# Shaping a nanobody against a conserved Sulfolobus protein

The surface this nanobody covers is almost entirely helical, with aromatic and aliphatic side chains lying alongside charged ones. It belongs to a conserved protein from Sulfolobus acidocaldarius, and the sequence shown may be just one domain.

Target: MSIDKDFLLIQDMILAKTSIEKALLHVNSRNEKTVYSWVQRELSGFFRKYSKNKDLANDIIKIQECISKEDYICLKQQLLSTKKKIEDQIDLLYKSMYRRAS

Starting nanobody: QVQLQESGGGLVQAGGSLRLSCAAAGRSISDFDEGWFRQAPGKEREFVGTMFWRIGSTYYADSVKGRFIISRDNAKNTVYLQMNSLKPEDTAVYYCAAFYYDRRLGDSGFYWGQGTQVTVSS

A model of the two together, with the target as the first chain:
Amino acid sequence: MSIDKDFLLIQDMILAKTSIEKALLHVNSRNEKTVYSWVQRELSGFFRKYSKNKDLANDIIKIQECISKEDYICLKQQLLSTKKKIEDQIDLLYKSMYRRAS
Amino acid sequence: QVQLQESGGGLVQAGGSLRLSCAAAGRSISDFDEGWFRQAPGKEREFVGTMFWRIGSTYYADSVKGRFIISRDNAKNTVYLQMNSLKPEDTAVYYCAAFYYDRRLGDSGFYWGQGTQVTVSS
């Protein structure tokens, strides 16, 4: 993978992380009745964009299941887990990019 | 939060030179890697080049390699794109971008400037 593609993938993953962080803000600020619709709305673009991404597809399915069950603990835990996975991917891309640049 | 502002764009004849500036506020440029991108009308935004702060190296797209030079001035908290031997196909809005990543804090961010227009006439 070339450095320009690494840089663009890192940007893409940071945007994905930002989507999850915004969803977590809804989890922490909305009441139990409305939180699921806010999170669904916030993540609709993320779901559409990454539904075929082999690394995130399972996480998306799990988030959607937590939303449909209206399970607050599930949703918060899964969003945090998904955020951690994305952060790990950013770290791997960053290391790979710097190895190629050196 | 980081705020980026490009300046220095304008109209220049083919074969000419132009220097773009990307002034950063809110964080030292020593904390992030910088990238330059450009977007011509009706086209996708494309990568131009990047500067890797930790190792002090630069990387350029093939289309600009040898003609464009990224540099920085830490005292002015500013990154520069020196564009030489300009061609009409270099006409675009140029954007600077900043990426920082702190593995210890788990902190990362990606920020865009608002863009500056460069027009190269034949």

Residues are numbered sequentially along each chain, without an antibody scheme. All structures and binding effects here come from computation rather than measurement. Each variant is compared with the baseline, the best design so far, which is initially the starting nanobody.

## Glutamine in place of Phe52

With glutamine here, would the modelled binder hold the target more firmly? No, less firmly. In CDR2, Phe52 rests against the target's Ile3, Met97, Tyr98 and Ala101. The variant has no reliable pose, but a polar amide probably suits this greasy patch poorly.

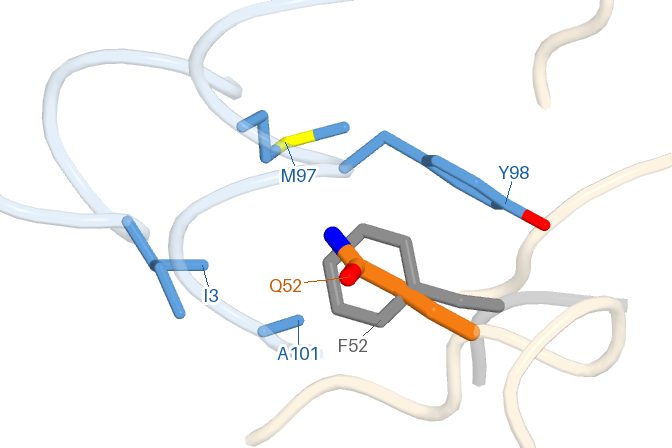
Glutamine (orange) replaces Phe52 (gray) near target residues Ile3, Met97, Tyr98 and Ala101 (blue). Throughout, dashed lines are the polar contacts of just the one model drawn; the discussion ignores those that don't recur across predictions.

## Leucine in place of Gly109

What is the net effect of leucine at this CDR3 position? A predicted loss in binding. Gly109 only grazes the target's Ile14, and the variant cannot be placed with confidence. Leucine may need more room or restrict the loop.

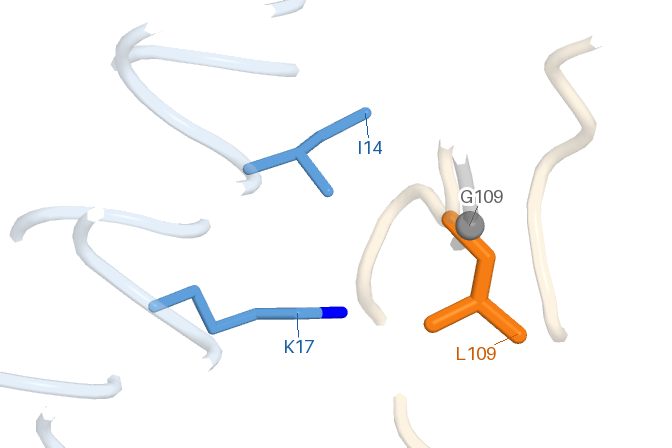
Leucine replaces Gly109, overlaid on the earlier pose near target Ile14 and Lys17.

## Glycine in place of Ser108

Is glycine here harmful or helpful to the complex? Harmful, by prediction. Ser108 in CDR3 hydrogen-bonds to the target's Lys17 through both backbone and side chain. The new pose is uncertain, but losing the hydroxyl plausibly matters.

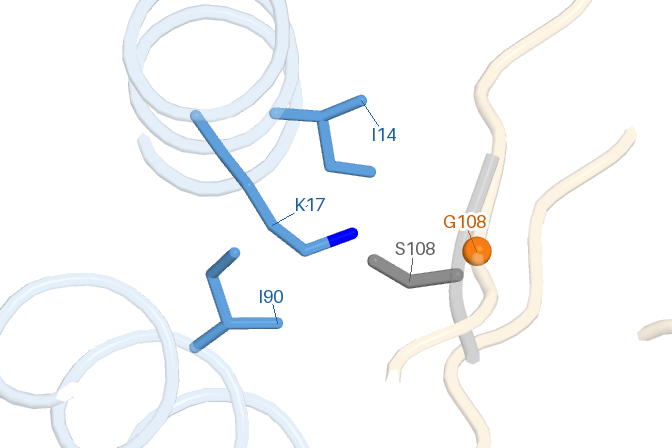
Glycine replaces Ser108 near target Ile14, Lys17 and Ile90.

## Methionines in place of Arg103 and Gly109

Are these CDR3 mutations expected to increase affinity? No, a decrease is expected. Arg103 forms a salt bridge with the target's Asp91, despite sitting near its like-charged Lys95. Methionine cannot form that bridge, and it adds bulk at binder position 109. With no dependable pose and both changes made together, the blame stays unassigned.

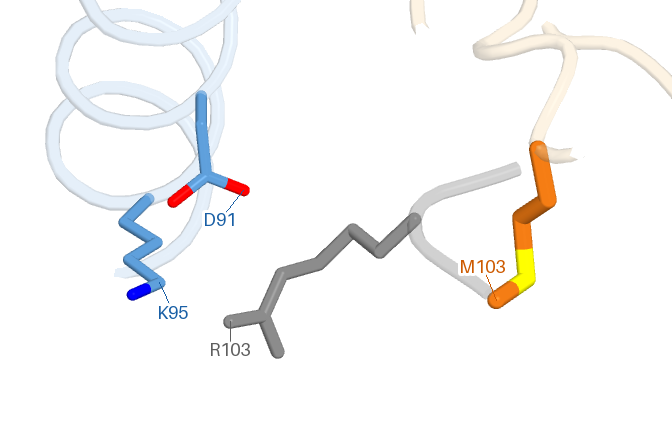
Methionine replaces Arg103, overlaid on the earlier pose near target Asp91 and Lys95.

## Asparagine in place of Asp31, leucine in place of Phe52

What does this pair do to predicted affinity? It raises it, and both mutations enter the baseline. Position 31 in CDR1 has no lasting target contact before or after. Leu52 stays hydrophobic but, in this model, keeps only the target's Met97 as a partner.

Elsewhere, the binder's Ser108 gains packing against target Ile14 but loses its backbone bond to Lys17, and the binder's Tyr101 loses a hydrogen bond to target Asp91. These shifts do not explain the gain, and neither mutation can take sole credit.

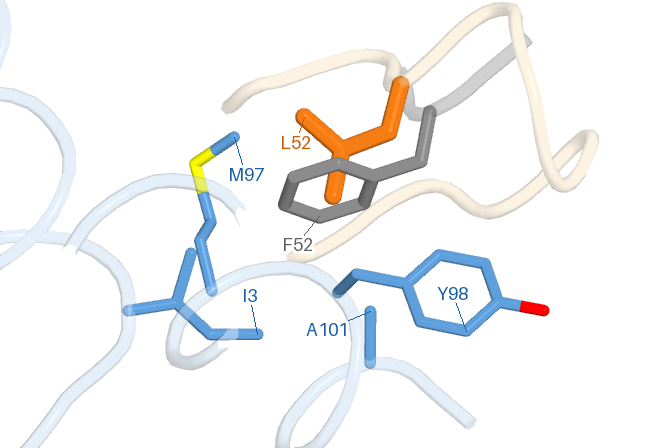
Leucine replaces Phe52 near target Ile3, Met97, Tyr98 and Ala101.

## Glycine in place of Asp33

Could this CDR1 mutation cost the binder some grip? Yes, the modelled grip loosens. Asp33 touches and hydrogen-bonds to the target's Tyr94, while glycine does neither. The binder's Arg54 also loses its bond to that tyrosine. New packing by binder Trp53 (on target Tyr94 and Tyr98) and Ser57 (on target Ala101) apparently fails to compensate.

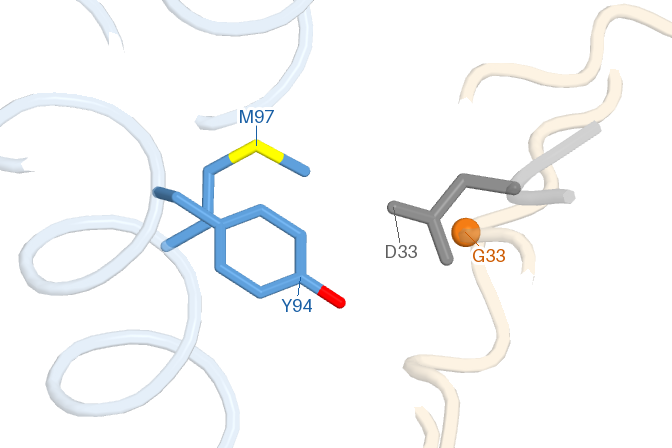
Glycine replaces Asp33 near target Tyr94 and Met97.

## Arginine in place of Tyr101, glutamine in place of Phe110

Would these CDR3 mutations give a firmer hold? No, a far weaker one is predicted. Tyr101 lies against the target's Ile90 and hydrogen-bonds to its Glu87 backbone, while Phe110 covers target Phe7, Gln11 and Ile14. No trustworthy pose emerges. Losing aromatic packing is a likely cause, though each ring's share is unknown.

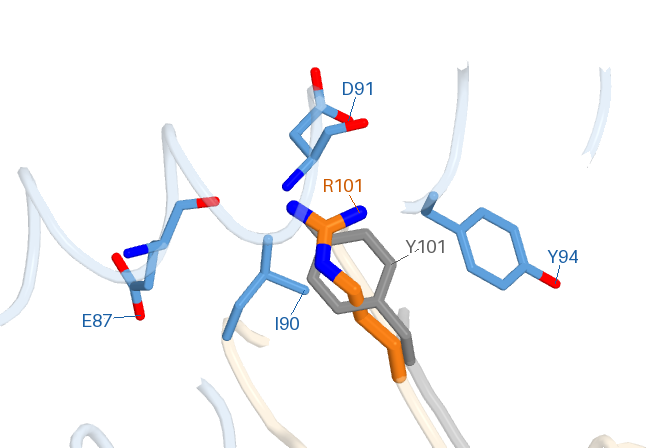
Arginine replaces Tyr101, overlaid on the earlier pose near target Glu87, Ile90, Asp91 and Tyr94.

## Tryptophan in place of Tyr59

What is the net effect of this larger CDR2 ring? Essentially none on computed binding, so Tyr59 stays. Tryptophan keeps the contact with the target's Ile3 and also reaches its Ala101. Extra contact does not necessarily make a better design.

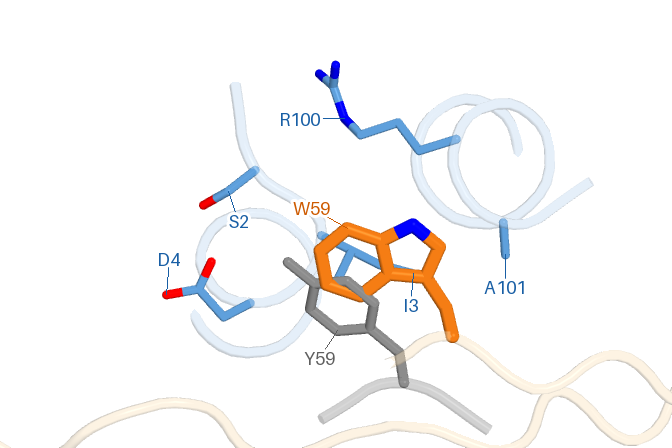
Tryptophan replaces Tyr59 near target Ile3, Asp4 and Ala101.

## Methionine in place of Gly35, tyrosine in place of Ile55

Is this pair harmful or helpful? Very harmful to the modelled complex. Gly35 in CDR1 just brushes the target's Phe7, and Ile55 in CDR2 sits against target Tyr98 and Ala101. Either larger side chain might crowd the interface, but the variant's placement is too uncertain to tell.

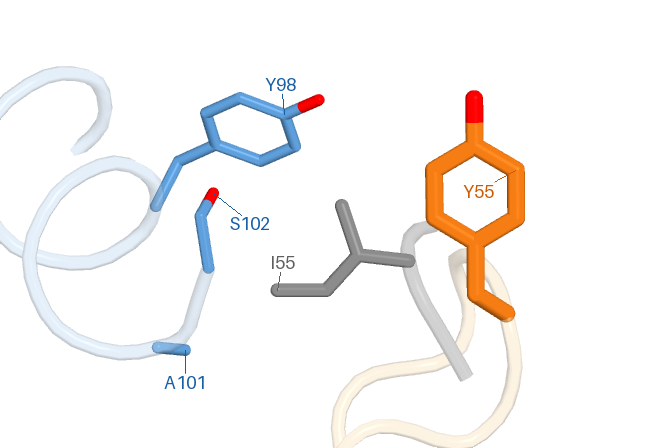
Tyrosine replaces Ile55, overlaid on the earlier pose near target Tyr98, Ala101 and Ser102.

## Lysine in place of Tyr101

Is lysine here expected to increase affinity? No, a decrease is expected, and the pose is unresolved. The target's acidic Glu87 and Asp91 are nearby, yet a flexible positive side chain seems a poor substitute for a ring that both meets target Ile90 and donates a hydrogen bond.

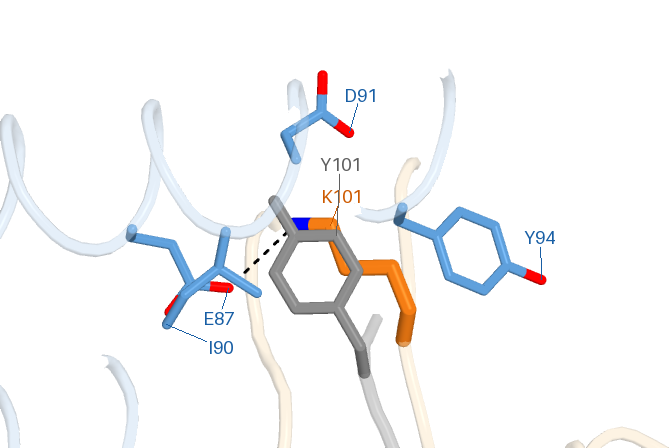
Lysine replaces Tyr101 near target Glu87, Ile90, Asp91 and Tyr94.

## Proline in place of Arg54

What does this CDR2 proline do to affinity? It lowers it in the prediction. Arg54 leans on the target's Tyr94 and hydrogen-bonds to it. Proline cannot donate that bond and may distort the loop, although no reliable pose confirms this.

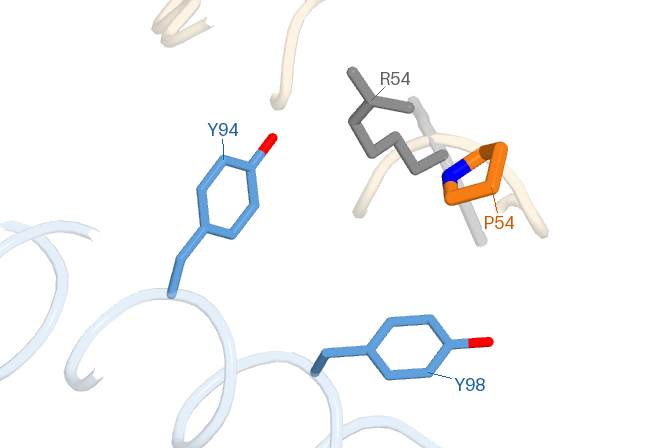
Proline replaces Arg54 near target Tyr94 and Tyr98.

## Isoleucine in place of Gly35, aspartate in place of Gly106

Could these mutations loosen the grip? No, the computed grip stays about the same, and neither is kept. Ile35 packs against the target's Phe7. In CDR3, position 106 trades a backbone hydrogen bond to target Lys17 for a salt bridge with Lys84, but also meets the target's like-charged Glu87.

Target Phe7 gains the binder's Asp33 and Leu52 as neighbours and loses its Phe37. Leu52 leaves target Met97, and binder Tyr101 regains its bond to target Asp91. Gains and losses may cancel.

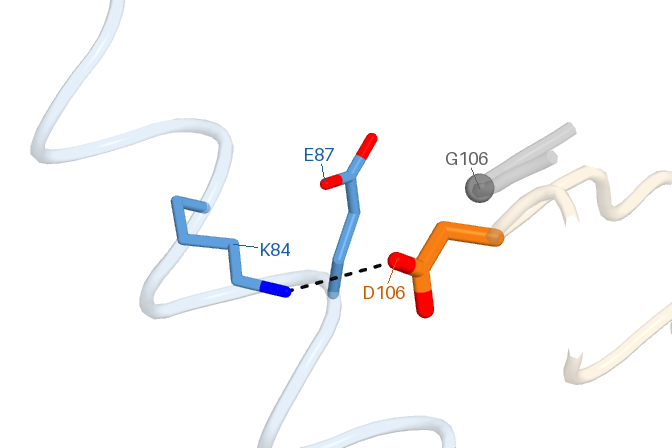
Aspartate replaces Gly106 near target Lys84 and Glu87.

## Leucine in place of Phe99

Would leucine at this CDR3 position hold the target more firmly? Yes, a firmer hold is predicted, and it joins the baseline. Phe99 contacts the target's Phe7, Ile10, Ile14, Tyr94 and Met97, while leucine keeps Phe7, Ile10 and Tyr94. Contacts alone do not explain the gain, but a smaller hydrophobic side chain may fit with less strain.

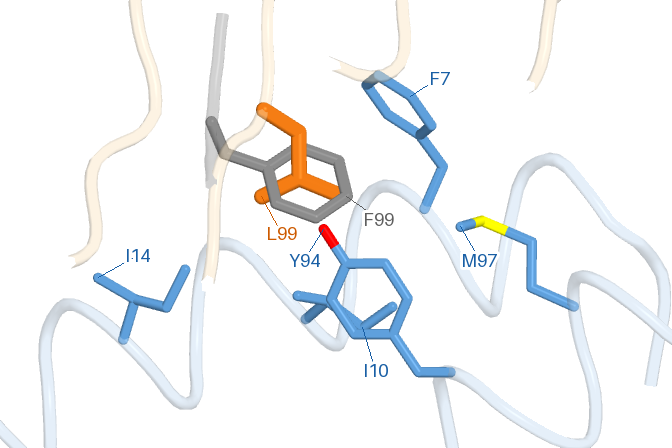
Leucine replaces Phe99 near target Phe7, Ile10, Ile14, Tyr94 and Met97.

## Isoleucine in place of Leu52

What is the net effect of swapping these isomers? A large loss in predicted binding. In the current baseline, Leu52 touches the target's Met97, Tyr98 and Ala101. Isoleucine misses Ala101, and target Tyr98 loses its packing and hydrogen bond with binder Asp33, plus its bond to the Arg54 backbone. Binder Tyr101 does gain contact with target Ile14. Branching closer to the backbone may unsettle the neighbouring residues.

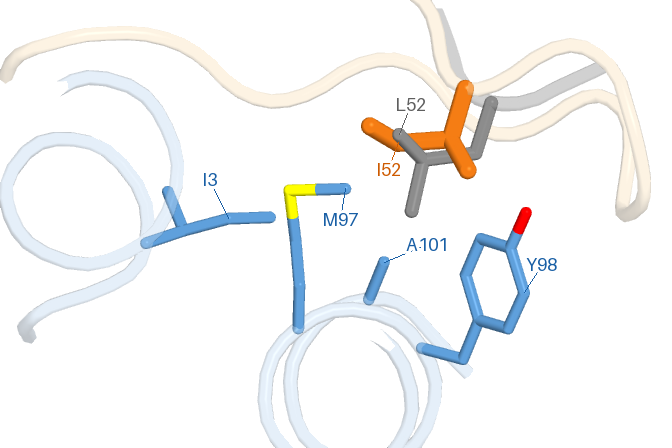
Isoleucine replaces Leu52 near target Ile3, Met97, Tyr98 and Ala101.

## Aspartate in place of Glu34

Is shortening this CDR1 acid harmful or helpful? Neither: it is modelled as roughly neutral, and Glu34 stays. Both residues only skim the target's Phe7, so there is probably little to gain or lose.

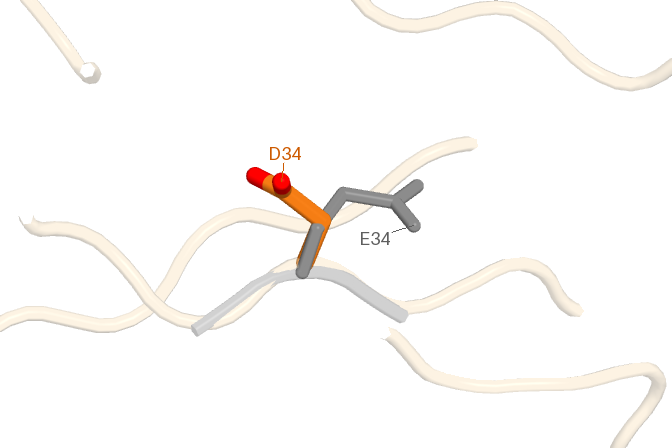
Aspartate replaces Glu34, with no target residue close enough to draw.

## Tyrosine in place of Asp33, proline in place of Gly109

Is this pair expected to increase affinity? No, a steep decrease is expected. Asp33 now hydrogen-bonds to the target's Tyr94 and Tyr98, while Gly109 hardly reaches target Ile14. Tyrosine could disrupt those bonds and proline could stiffen CDR3. The effects cannot be separated, and no convincing pose results.

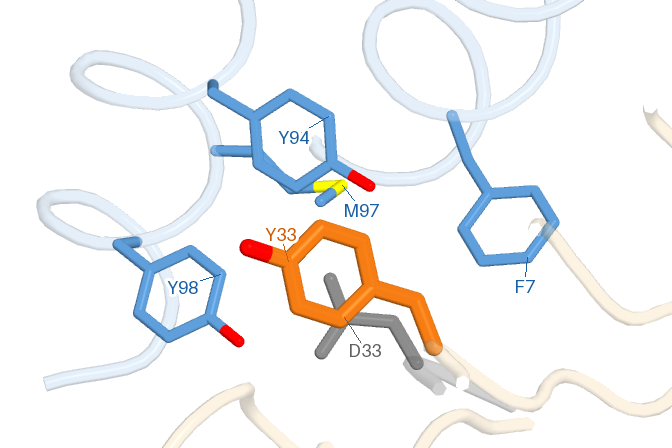
Tyrosine replaces Asp33, overlaid on the earlier pose near target Phe7, Tyr94, Met97 and Tyr98.

## Valine in place of Leu52

What does valine do to computed affinity? It lowers it. Valine retains the target's Tyr98 and Ala101 but loses Met97, which the binder's Asp33 now touches. Like isoleucine, valine branches at its first side-chain carbon, suggesting that shape matters here alongside hydrophobicity.

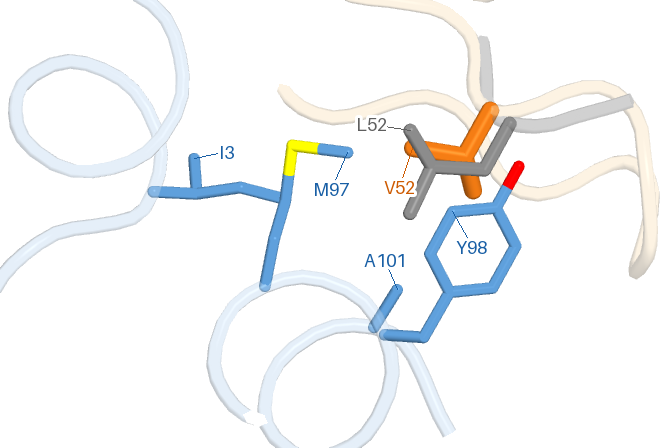
Valine replaces Leu52 near target Ile3, Met97, Tyr98 and Ala101.

## Alanine in place of Phe32

Could removing this CDR1 ring cost some grip? No, the predicted grip tightens, and alanine is kept. Neither residue consistently touches the target, so contacts offer no explanation. An indirect effect on the loop carrying the binder's Asp33 is possible.

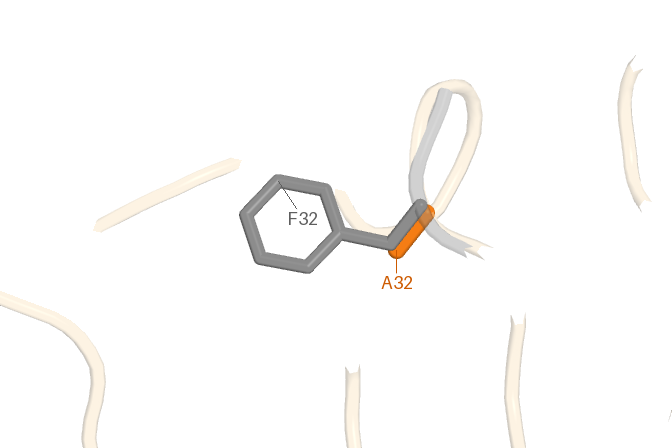
Alanine replaces Phe32, with no target residue close enough to draw.

## What this target asks of a binder

The best design overall carries Asn31, Ala32, Leu52 and Leu99, and is predicted to bind far better than the start.

Final nanobody: QVQLQESGGGLVQAGGSLRLSCAAAGRSISNADEGWFRQAPGKEREFVGTMLWRIGSTYYADSVKGRFIISRDNAKNTVYLQMNSLKPEDTAVYYCAALYYDRRLGDSGFYWGQGTQVTVSS

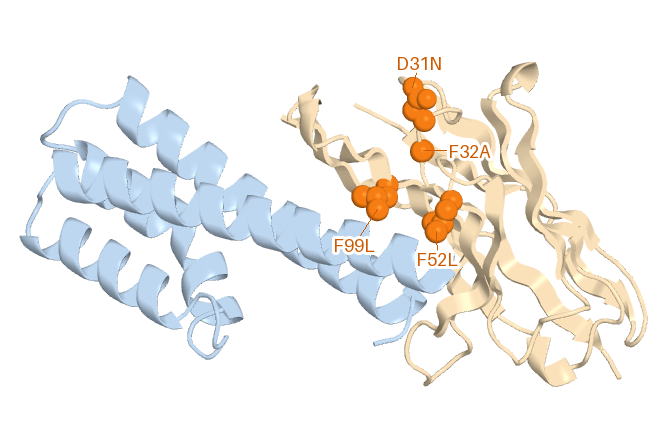
The final complex shows the target in pale blue and the binder in pale orange, with side chains that differ from the start as orange spheres.

The predictions favor well-fitted hydrophobic side chains over sheer size: Leu99 against the target's Phe7, Ile10 and Tyr94, and Leu52 against its Met97 and Tyr98. The binder's aromatic Phe37, Phe47, Tyr59, Phe110 and Trp112 cover the target's N-terminal helix, while Ile55 meets target Tyr98 and Ala101.

They also favor keeping the polar partners: Asp33 and Arg54 for target Tyr94 and Tyr98, Tyr101 for target Asp91, and Ser108 for target Lys17. Arg103 pairs with target Asp88 and Asp91, though it is never changed alone. Away from direct contact, alanine is preferred to phenylalanine at binder position 32.

In the binder, the predictions argue against glutamine, isoleucine or valine at 52, glycine at 33 or 108, proline at 54, positive charge at 101, and bulk in place of Gly109.